The binder covered a largely hydrophobic surface of an HK97 gp10 family phage protein from Azospirillum, spanning several helices and the exposed edge of a β-sheet. Two binder helices lay against the target's helices, while a binder strand paired with the sheet.

Target sequence: MKLDLSRLNLDAAARTIINAARAETVAVARDVEQGSRERAPELTSDLVNSHKTQIVASSASGITVAVSVGPVYSDSGDDYSLRMHEGLPGVYNLGPVSRQKNTGIPHHGTGVGLKFLERALLDSGTALARRIAAAIRRNVP

Starting binder: MSKKEKKEKKLKKLEKKLKKDLRKLADEIEKDENRALEIFKYVPPDSVIEDITDEDPLRELQKIFKRSKKLKKKIEK

The predicted pose of the binder on its target:
Amino acid sequence: MKLDLSRLNLDAAARTIINAARAETVAVARDVEQGSRERAPELTSDLVNSHKTQIVASSASGITVAVSVGPVYSDSGDDYSLRMHEGLPGVYNLGPVSRQKNTGIPHHGTGVGLKFLERALLDSGTALARRIAAAIRRNVP
Amino acid sequence: MSKKEKKEKKLKKLEKKLKKDLRKLADEIEKDENRALEIFKYVPPDSVIEDITDEDPLRELQKIFKRSKKLKKKIEK
């Protein structure tokens, strides 16, 4: 009997939908990283190059993907990534490279400056629910 | 109606219910977008971290399939 095995193969259907949703979660995290890199002030590229996207928890119940910036150590040993993000005294000034980066980049409404990771999350990360919902709908026959 | 035909009807009904449950879940996820993304800032001396998780929606998805597997086993018994 052909039993509708492709329709009633519940393990395969679950894997397909779960994998599609997980792929959307990773894709959103990478969009957030890219948006943060585009918004990040830079003097030497070190801050931009310190961005990482990593799966930090993975289970049958889902994944957690971390987007991180830093550490970026100054000559004095201070990690200035937090200072550049939050605008602490003595650290925040847009240098010539960052000003050139800001004016020459044809990006969607982004400026180089403070809160670059947070702003990227608010711009790109809020699509997660919609993208997971679409992944589920796409895989319902 | 034969025994085989009764099982096939129950399995088709199960399939229809699964599709309905999955569509309903997708609608609920899209409406509850506030909980699909959690932000935190990890503040060791000088780092910024944001976490993005799909745990809640994927947990609900697994509950739907777990129930469907139980019903399928009962129908086929």
């Amino acid at each position: 009997m052909k039993l509708d095995l492709s329709r009633l193969n519940l393990d395969a259907a679950a894997r397909t939908i779960i994998n599609a949703a997980r792929a959307e979660t990773v894709a959103v995290a990478r969009d957030v990283e890219q948006g943060s890199r585009e918004r990040a002030p830079e003097l030497t590229s070190d801050l931009v190059n310190s961005h990482k996207t990593q799966i930090v928890a993975s289970s049958a119940s889902g994944i957690t993907v971390a987007v991180s910036v830093g550490p970026v150590y100054s000559d004095s040993g201070d990690d200035y990534s937090l200072r550049m993000h939050e605008g602490l005294p003595g650290v925040y000034n847009l240098g010539p490279v960052s000003r050139q980066k800001n004016t020459g980049i044809p990006h969607h409404g982004t400026g180089v400056g403070l809160k670059f990771l947070e702003r990227a999350l608010l711009d790109s990360g809020t699509a997660l629910a919609r993208r997971i919902a679409a992944a589920i709908r796409r895989n319902v026959p | 109606m034969s025994k085989k035909e009764k099982k096939e009807k129950k399995l088709k009904k199960l399939e229809k219910k699964l599709k309905k449950d999955l569509r309903k879940l997708a609608d609920e996820i899209e409406k509850d977008e506030n909980r699909a993304l959690e932000i935190f800032k990890y503040v060791p001396p000088d780092s910024v971290i944001e976490d993005i998780t799909d745990e809640d929606p994927l947990r609900e998805l697994q509950k739907i399939f777990k129930r469907s597997k139980k019903l399928k086993k009962k129908i086929e018994k």

All structures and effects on binding here are a prediction model's estimates, presumably reasonable but never measured.

## Variant 1: both helices and the pairing strand

With p.Glu8Asp, p.Ala26Leu, p.Val48Ala and p.Arg59Asn, the binder was predicted to bind far worse. No reliable pose emerged. Binder Ala26 had nestled against target Ala133, Ile136 and Arg137, where leucine may not fit, and alanine at 48 would cover less of target Leu82 and His85. Either could be responsible, whereas binder positions 8 and 59 had made little contact.

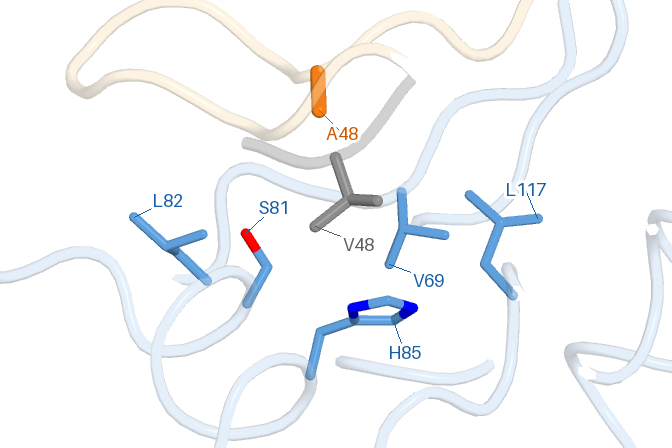
The site of p.Val48Ala near target Leu82 and His85, with the old side chain gray, the new one orange and target residues blue. These views use one predicted model apiece and draw its polar contacts as dashes; the text goes by what most predictions agree on, which may be fewer bonds.

## Variant 2: first helix and pairing strand

For p.Glu15Gln, p.Lys19His and p.Thr53Ile, the model expected binding to hold roughly steady. Binder Gln15 let go of target Leu8, while His19 kept the lysine's contacts with target Val140 and Pro141. Isoleucine at 53, unable to make threonine's side-chain hydrogen bonds to target Ile63 and Thr64, met target Thr25 in a shifted pose. The starting design remained the current lead.

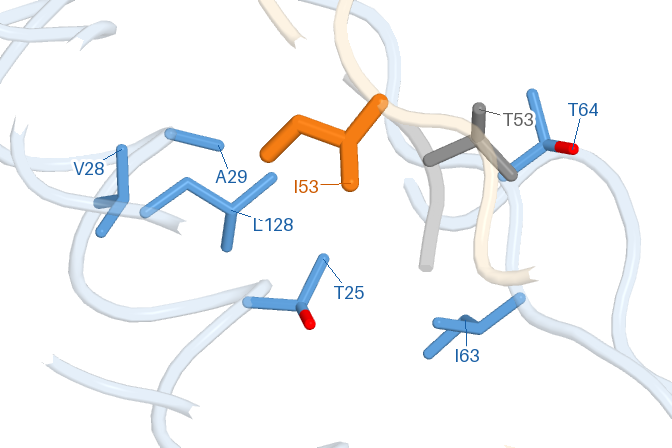
The p.Thr53Ile site with target Thr25, Ile63 and Thr64.

## Variant 3: first helix and loops

What p.Glu15Arg, p.Asp46Gln and p.Glu55Asp did, basically, was leave predicted binding as it was. Binder Arg15 extended to target Leu3 and Leu5 and hydrogen-bonded to the backbone of target Pro141. Glutamine at 46 removed a negative charge beside target Asp79, and position 55 stayed peripheral. Losses elsewhere, including binder Lys41's salt bridge to target Glu118, may have offset the gains.

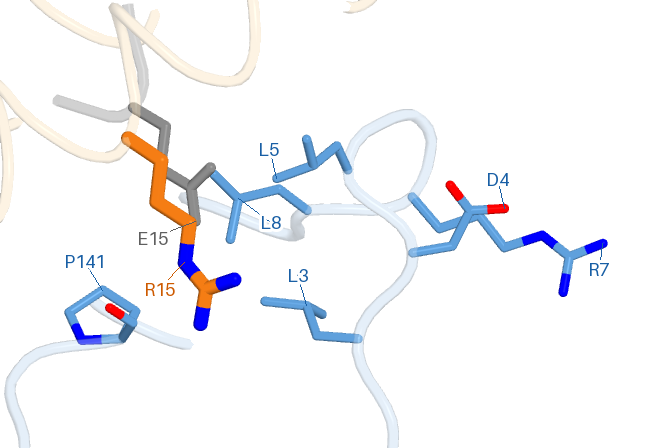
The p.Glu15Arg site with target Leu3, Leu5, Leu8 and Pro141.

## Variant 4: along the pairing strand

Given p.Val48Ile and p.Glu50Tyr, the binder was predicted to bind better. Both positions kept their backbone hydrogen bonds to the target's sheet. Binder Ile48 offered more hydrocarbon to target Leu82 and His85. Binder Tyr50 replaced a charge beside target Leu117 and Leu121 with an aromatic ring that also reached target Glu118. Fuller nonpolar burial plausibly helped, though neither mutation was tried alone. This variant became the current lead.

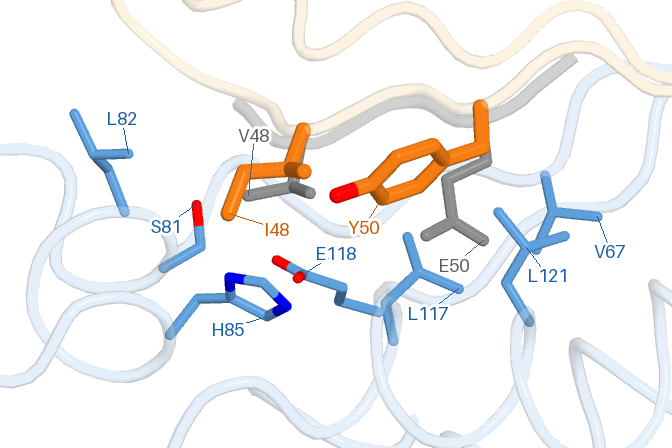
The p.Glu50Tyr and p.Val48Ile sites with target Leu82, His85, Leu117, Glu118 and Leu121.

## Variant 5: one site on each helix

For p.Glu30Met and p.Leu58Ala, the model expected little change in binding. Binder Met30 gave up the salt bridge to target Arg137 but stayed against target Arg130 and added Ala133, perhaps an even trade. Binder Ala58 only grazed target Ser61 and Gly62, which the leucine had touched more fully.

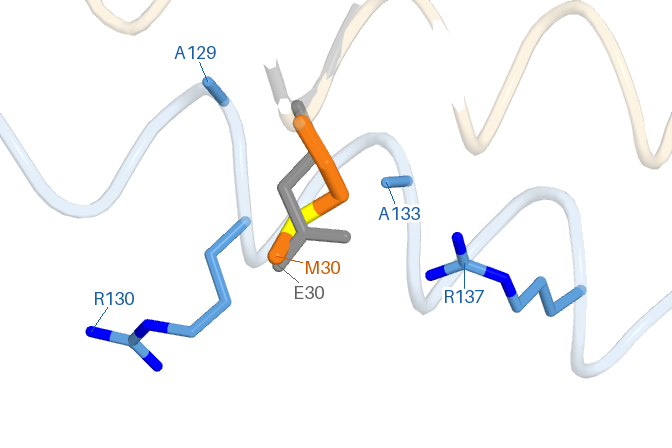
The p.Glu30Met site with target Arg130, Ala133 and Arg137.

## Variant 6: first helix and mid-strand

The mutations p.Leu22Ile, p.Asp51Lys and p.Thr53Ile left predicted binding essentially where it was. Binder Ile22 preserved the hydrophobic contact with target Ile17 and Val140 and added Pro141. Binder Lys51 reached target Ala66 as well as Thr64, while Ile53 rested on that threonine without hydrogen bonding. Neither the charge reversal nor the missing hydrogen bonds brought an evident net cost.

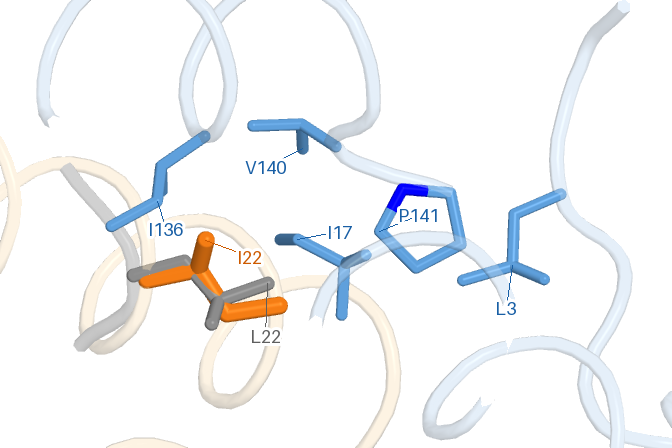
The p.Leu22Ile site with target Ile17, Val140 and Pro141.

## Variant 7: from strand to second helix

With p.Ile52Phe, p.Glu55Gln, p.Arg59His and p.Lys72Met, the binder was predicted to bind about equally well. Binder Phe52 retained target Ala29, Val32 and Leu121 and added Val67, suggesting room for a ring. Binder Met72 traded a hydrogen bond to the backbone of target Leu8 for nonpolar contact. Binder positions 55 and 59 remained at the fringe.

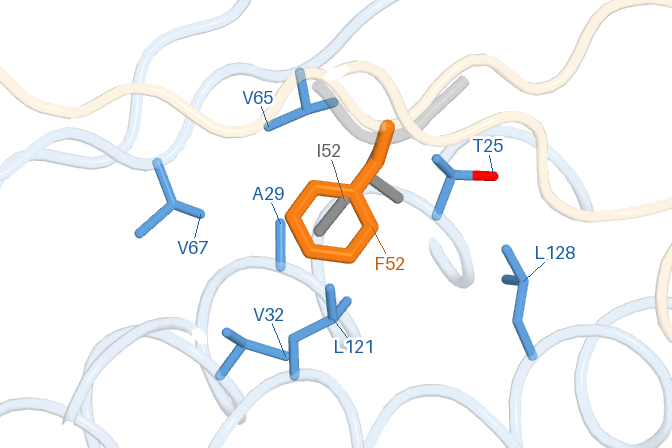
The p.Ile52Phe site with target Ala29, Val32, Val67 and Leu121.

## Variant 8: three bulkier side chains

For p.Glu15Trp, p.Leu18Tyr and p.Ser47Ile, the model expected binding to stay level. Binder Trp15 moved from target Leu5 to Leu8, Leu10 and Pro141, and binder Tyr18 also settled against that Leu10. Binder Ile47 met target Pro71, but the backbone hydrogen bond to target Asp79 disappeared. Other hydrophobic contacts, including binder Ile29 with target Ile132, were lost too, possibly cancelling the gains.

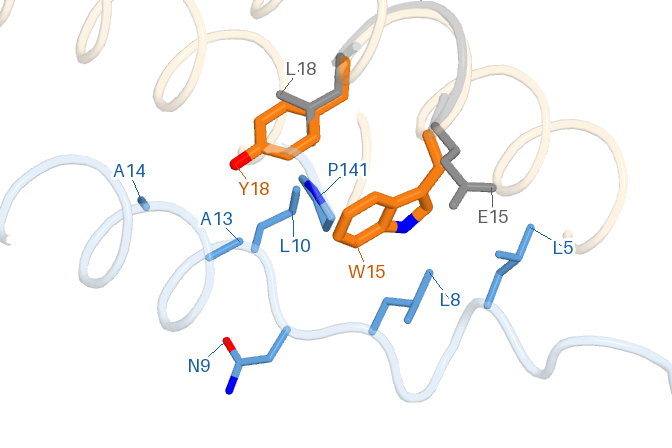
The p.Glu15Trp and p.Leu18Tyr sites with target Leu8, Leu10 and Pro141.

## Variant 9: first strand and second helix

What p.Ile39Met and p.Leu58Tyr amounted to was no real change in predicted binding. Binder Tyr58 reached target Ile18, Ala21 and Arg22 and hydrogen-bonded to target Thr25. However, binder Asp54 lost its own bond to that threonine, and binder Met39 left target Leu121. New contacts may simply have substituted for old ones.

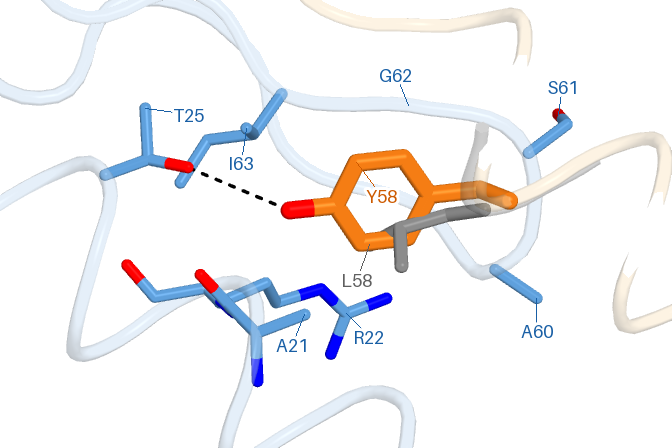
The p.Leu58Tyr site with target Ala21, Arg22 and Thr25.

## Variant 10: the face of the first helix

When p.Leu22Glu and p.Ile29Ala were made, the binder was predicted to bind far worse, and the model could not place it reliably. Binder Leu22 had lain against target Ile17 and Val140, and binder Ile29 against target Ala129 and Ile132. Burying a carboxylate at the first site and leaving a cavity at the second would each be costly, so either might explain the result.

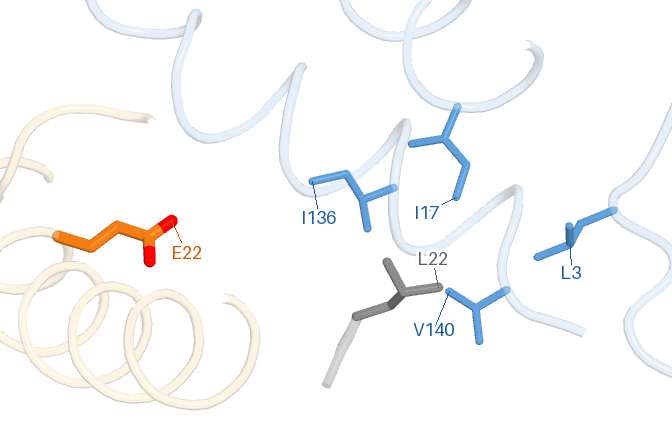
The p.Leu22Glu site, overlaid on the current lead's pose, with target Ile17, Ile136 and Val140.

## Variant 11: the second helix

For p.Phe65Leu and p.Lys69Ala, the model expected binding to hold. Binder Phe65 had covered target Leu10, Ala13, Ala14 and Ile17, whereas leucine reached only Ala14. Binder Ala69 still touched target Leu10 but lost the salt bridge to target Asp11. The contacts did not explain why these losses were tolerated.

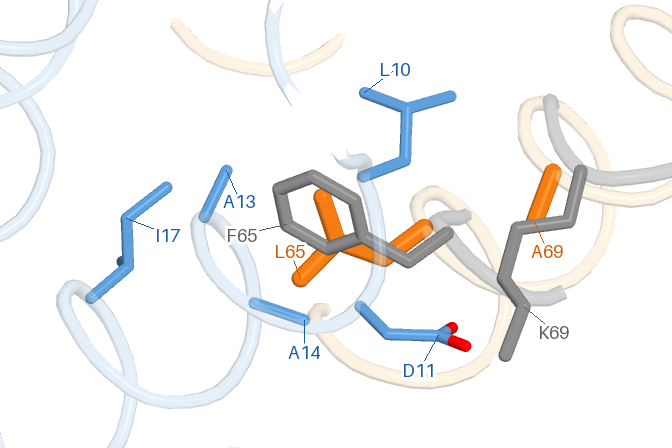
The p.Phe65Leu and p.Lys69Ala sites with target Leu10, Asp11, Ala14 and Ile17.

## Variant 12: loop, strand and second helix

Together, p.Ser47Arg, p.Thr53Ile, p.Asp56Phe and p.Ser68Glu boosted predicted binding. Binder Arg47 stayed beside target Gly70 without the backbone hydrogen bond to target Asp79, and binder Ile53 lay against target Thr64. Binder Glu68 reached target Leu10 more fully than serine had, while Phe56 found no lasting partner. These modest changes did not clearly explain the gain, and both earlier variants containing Ile53 had been neutral. All four mutations entered the current lead.

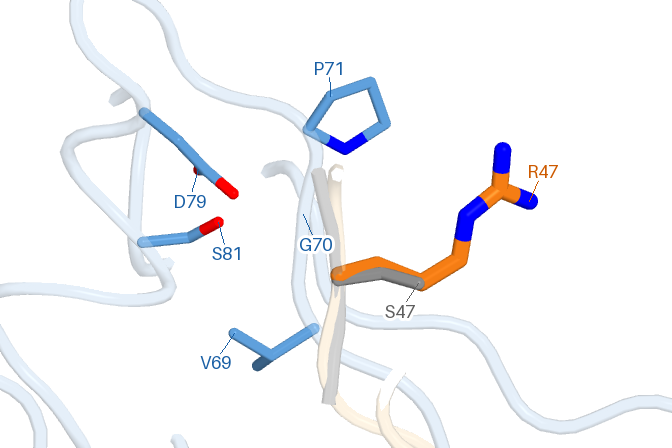
The p.Ser47Arg site with target Gly70, Pro71 and Asp79.

## Variant 13: first helix and the loop before the pairing strand

With p.Leu11Ile, p.Arg23Leu and p.Asp46Gly, the binder was predicted to bind better. Binder Ile11 picked up target Ser6. Binder Leu23 kept target Val140 and added Arg137, a neighbor that may suit leucine better than another positive charge. Binder Gly46 exchanged contact with target Pro71 for a backbone hydrogen bond to target Asp79. Since glutamine had removed the same charge in a neutral variant, any benefit here might reflect glycine's flexibility. This variant became the current lead.

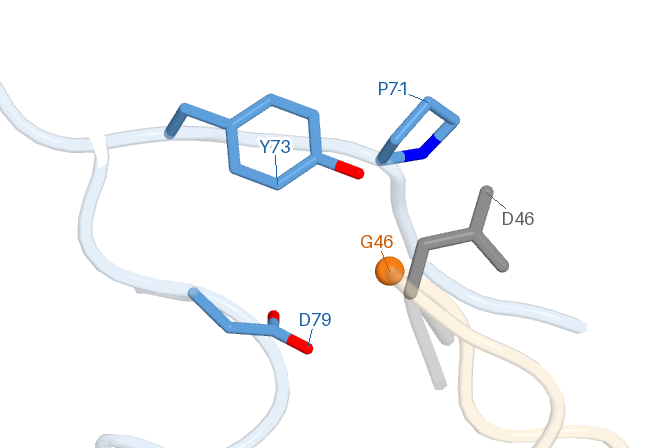
The p.Asp46Gly site with target Pro71, Tyr73 and Asp79.

## Variant 14: first helix and two strand sites

For p.Glu30Lys, p.Ile49Thr and p.Ile53Pro, the model expected binding to fall. Binder Lys30 replaced the salt bridge to target Arg137 with a like-charge encounter. Methionine had been tolerated there, so repulsion was a likelier cause than the missing bridge. Binder Thr49 still touched target Ser68, but Pro53 only brushed target Thr64, and proline's constrained backbone may also have strained the strand.

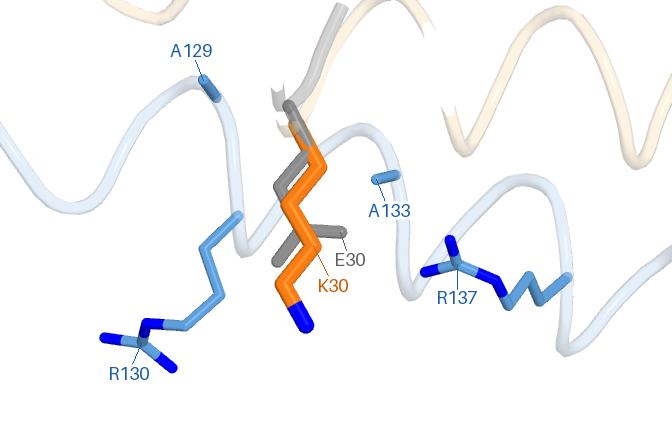
The p.Glu30Lys site with target Arg130 and Arg137.

## Variant 15: helices and the end of the strand

What p.Leu23Ile, p.Ile53Asn and p.Arg59Leu did was reduce predicted binding. Binder Ile23 kept target Val140 but lost Arg137, perhaps because it branches closer to the backbone. Binder Asn53 swapped nonpolar contact with target Thr64 for a hydrogen bond, and binder Leu59 met target Ser61. Binder Glu8 and Glu15 also disengaged from target Leu5 and Leu8, so no single cause stood out.

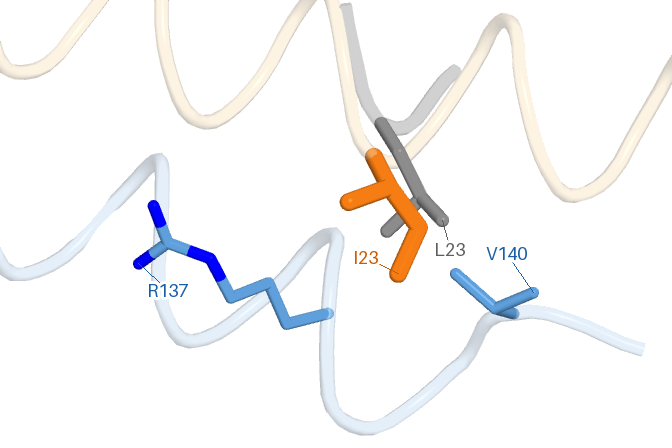
The p.Leu23Ile site with target Arg137 and Val140.

## Variant 16: one amide and two rings

Once p.Leu37Gln, p.Asp51Phe and p.Leu61Phe were made, the binder was predicted to bind worse. Binder Gln37 hydrogen-bonded to the backbone of target Leu128 but abandoned Ala129 and Ile132. Binder Phe51 added target Val56 and Ala66, while Phe61 gained target Ala14 and lost Ile136. Binder Leu25 lost that isoleucine too, suggesting that poorer coverage of this hydrophobic helix outweighed the additions.

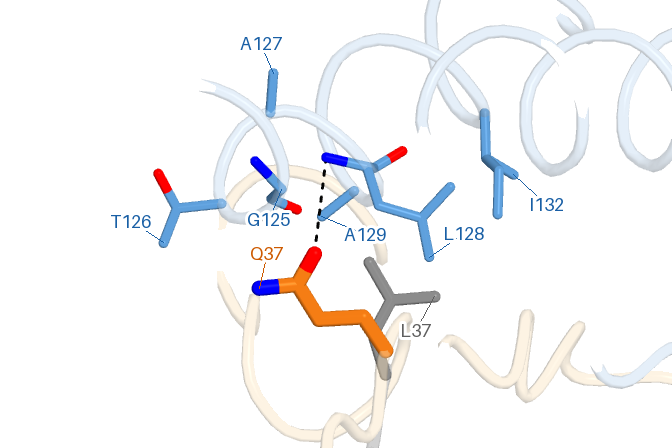
The p.Leu37Gln site with target Leu128, Ala129 and Ile132.

## Variant 17: both helices and mid-strand

For p.Ile11Leu, p.Leu25Gln, p.Tyr50Thr and p.Leu61Met, the model expected binding to fall sharply. Binder Thr50 kept its backbone pairing and touched target Leu117, but lost Leu121 and the tyrosine's hydrogen bond to target Glu118. Polar binder Gln25 withdrew from target Ile136. These losses seemed likelier causes than binder Leu11 moving from target Ser6 to Leu5, or Met61, which preserved the leucine's contacts.

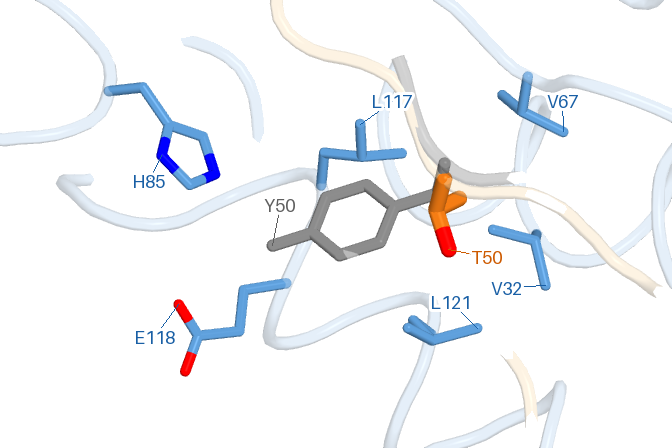
The p.Tyr50Thr site with target Leu117, Glu118 and Leu121.

## What this target wants

Variant 13 was the best overall, predicted to bind far better than the starting design through a confidently modelled interface. It carried the mutations of variants 4, 12 and 13.

Final binder: MSKKEKKEKKIKKLEKKLKKDLLKLADEIEKDENRALEIFKYVPPGRIIYDIIDEFPLRELQKIFKREKKLKKKIEK

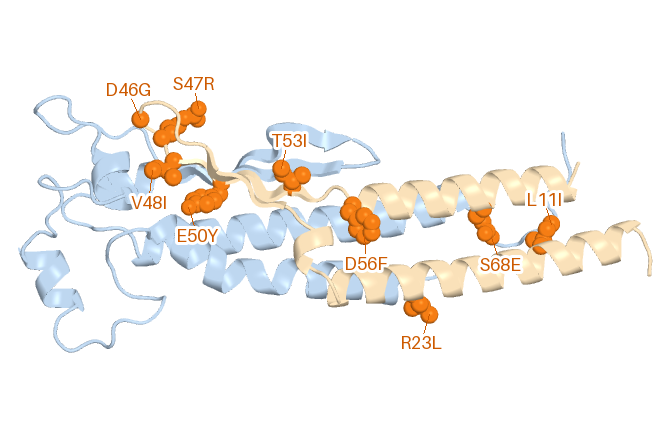
The final complex, with the target pale blue, the binder pale orange and side chains differing from the start as orange spheres.

Because mutations came in groups, each positional preference is an inference. The predictions favored a binder strand whose backbone at 48, 50, 52 and 54 paired with target Val69, Val67, Val65 and Ile63. They favored substantial side chains along it: isoleucine at 48 against target Leu82 and His85, tyrosine at 50 against target Leu117, Glu118 and Leu121, and isoleucine or phenylalanine at 52. Glycine suited the preceding loop at 46.

Against the target's helices, the predictions favored aliphatic side chains at binder positions 22, 25, 29, 37 and 61, leucine at 23, a small residue at 26, and glutamate or methionine at 30. Binder positions 15, 58 and 65 were more forgiving. The predictions argued against polar or shrunken side chains at the hydrophobic anchors, bulk at 26, a positive charge facing target Arg137, and proline in the pairing strand.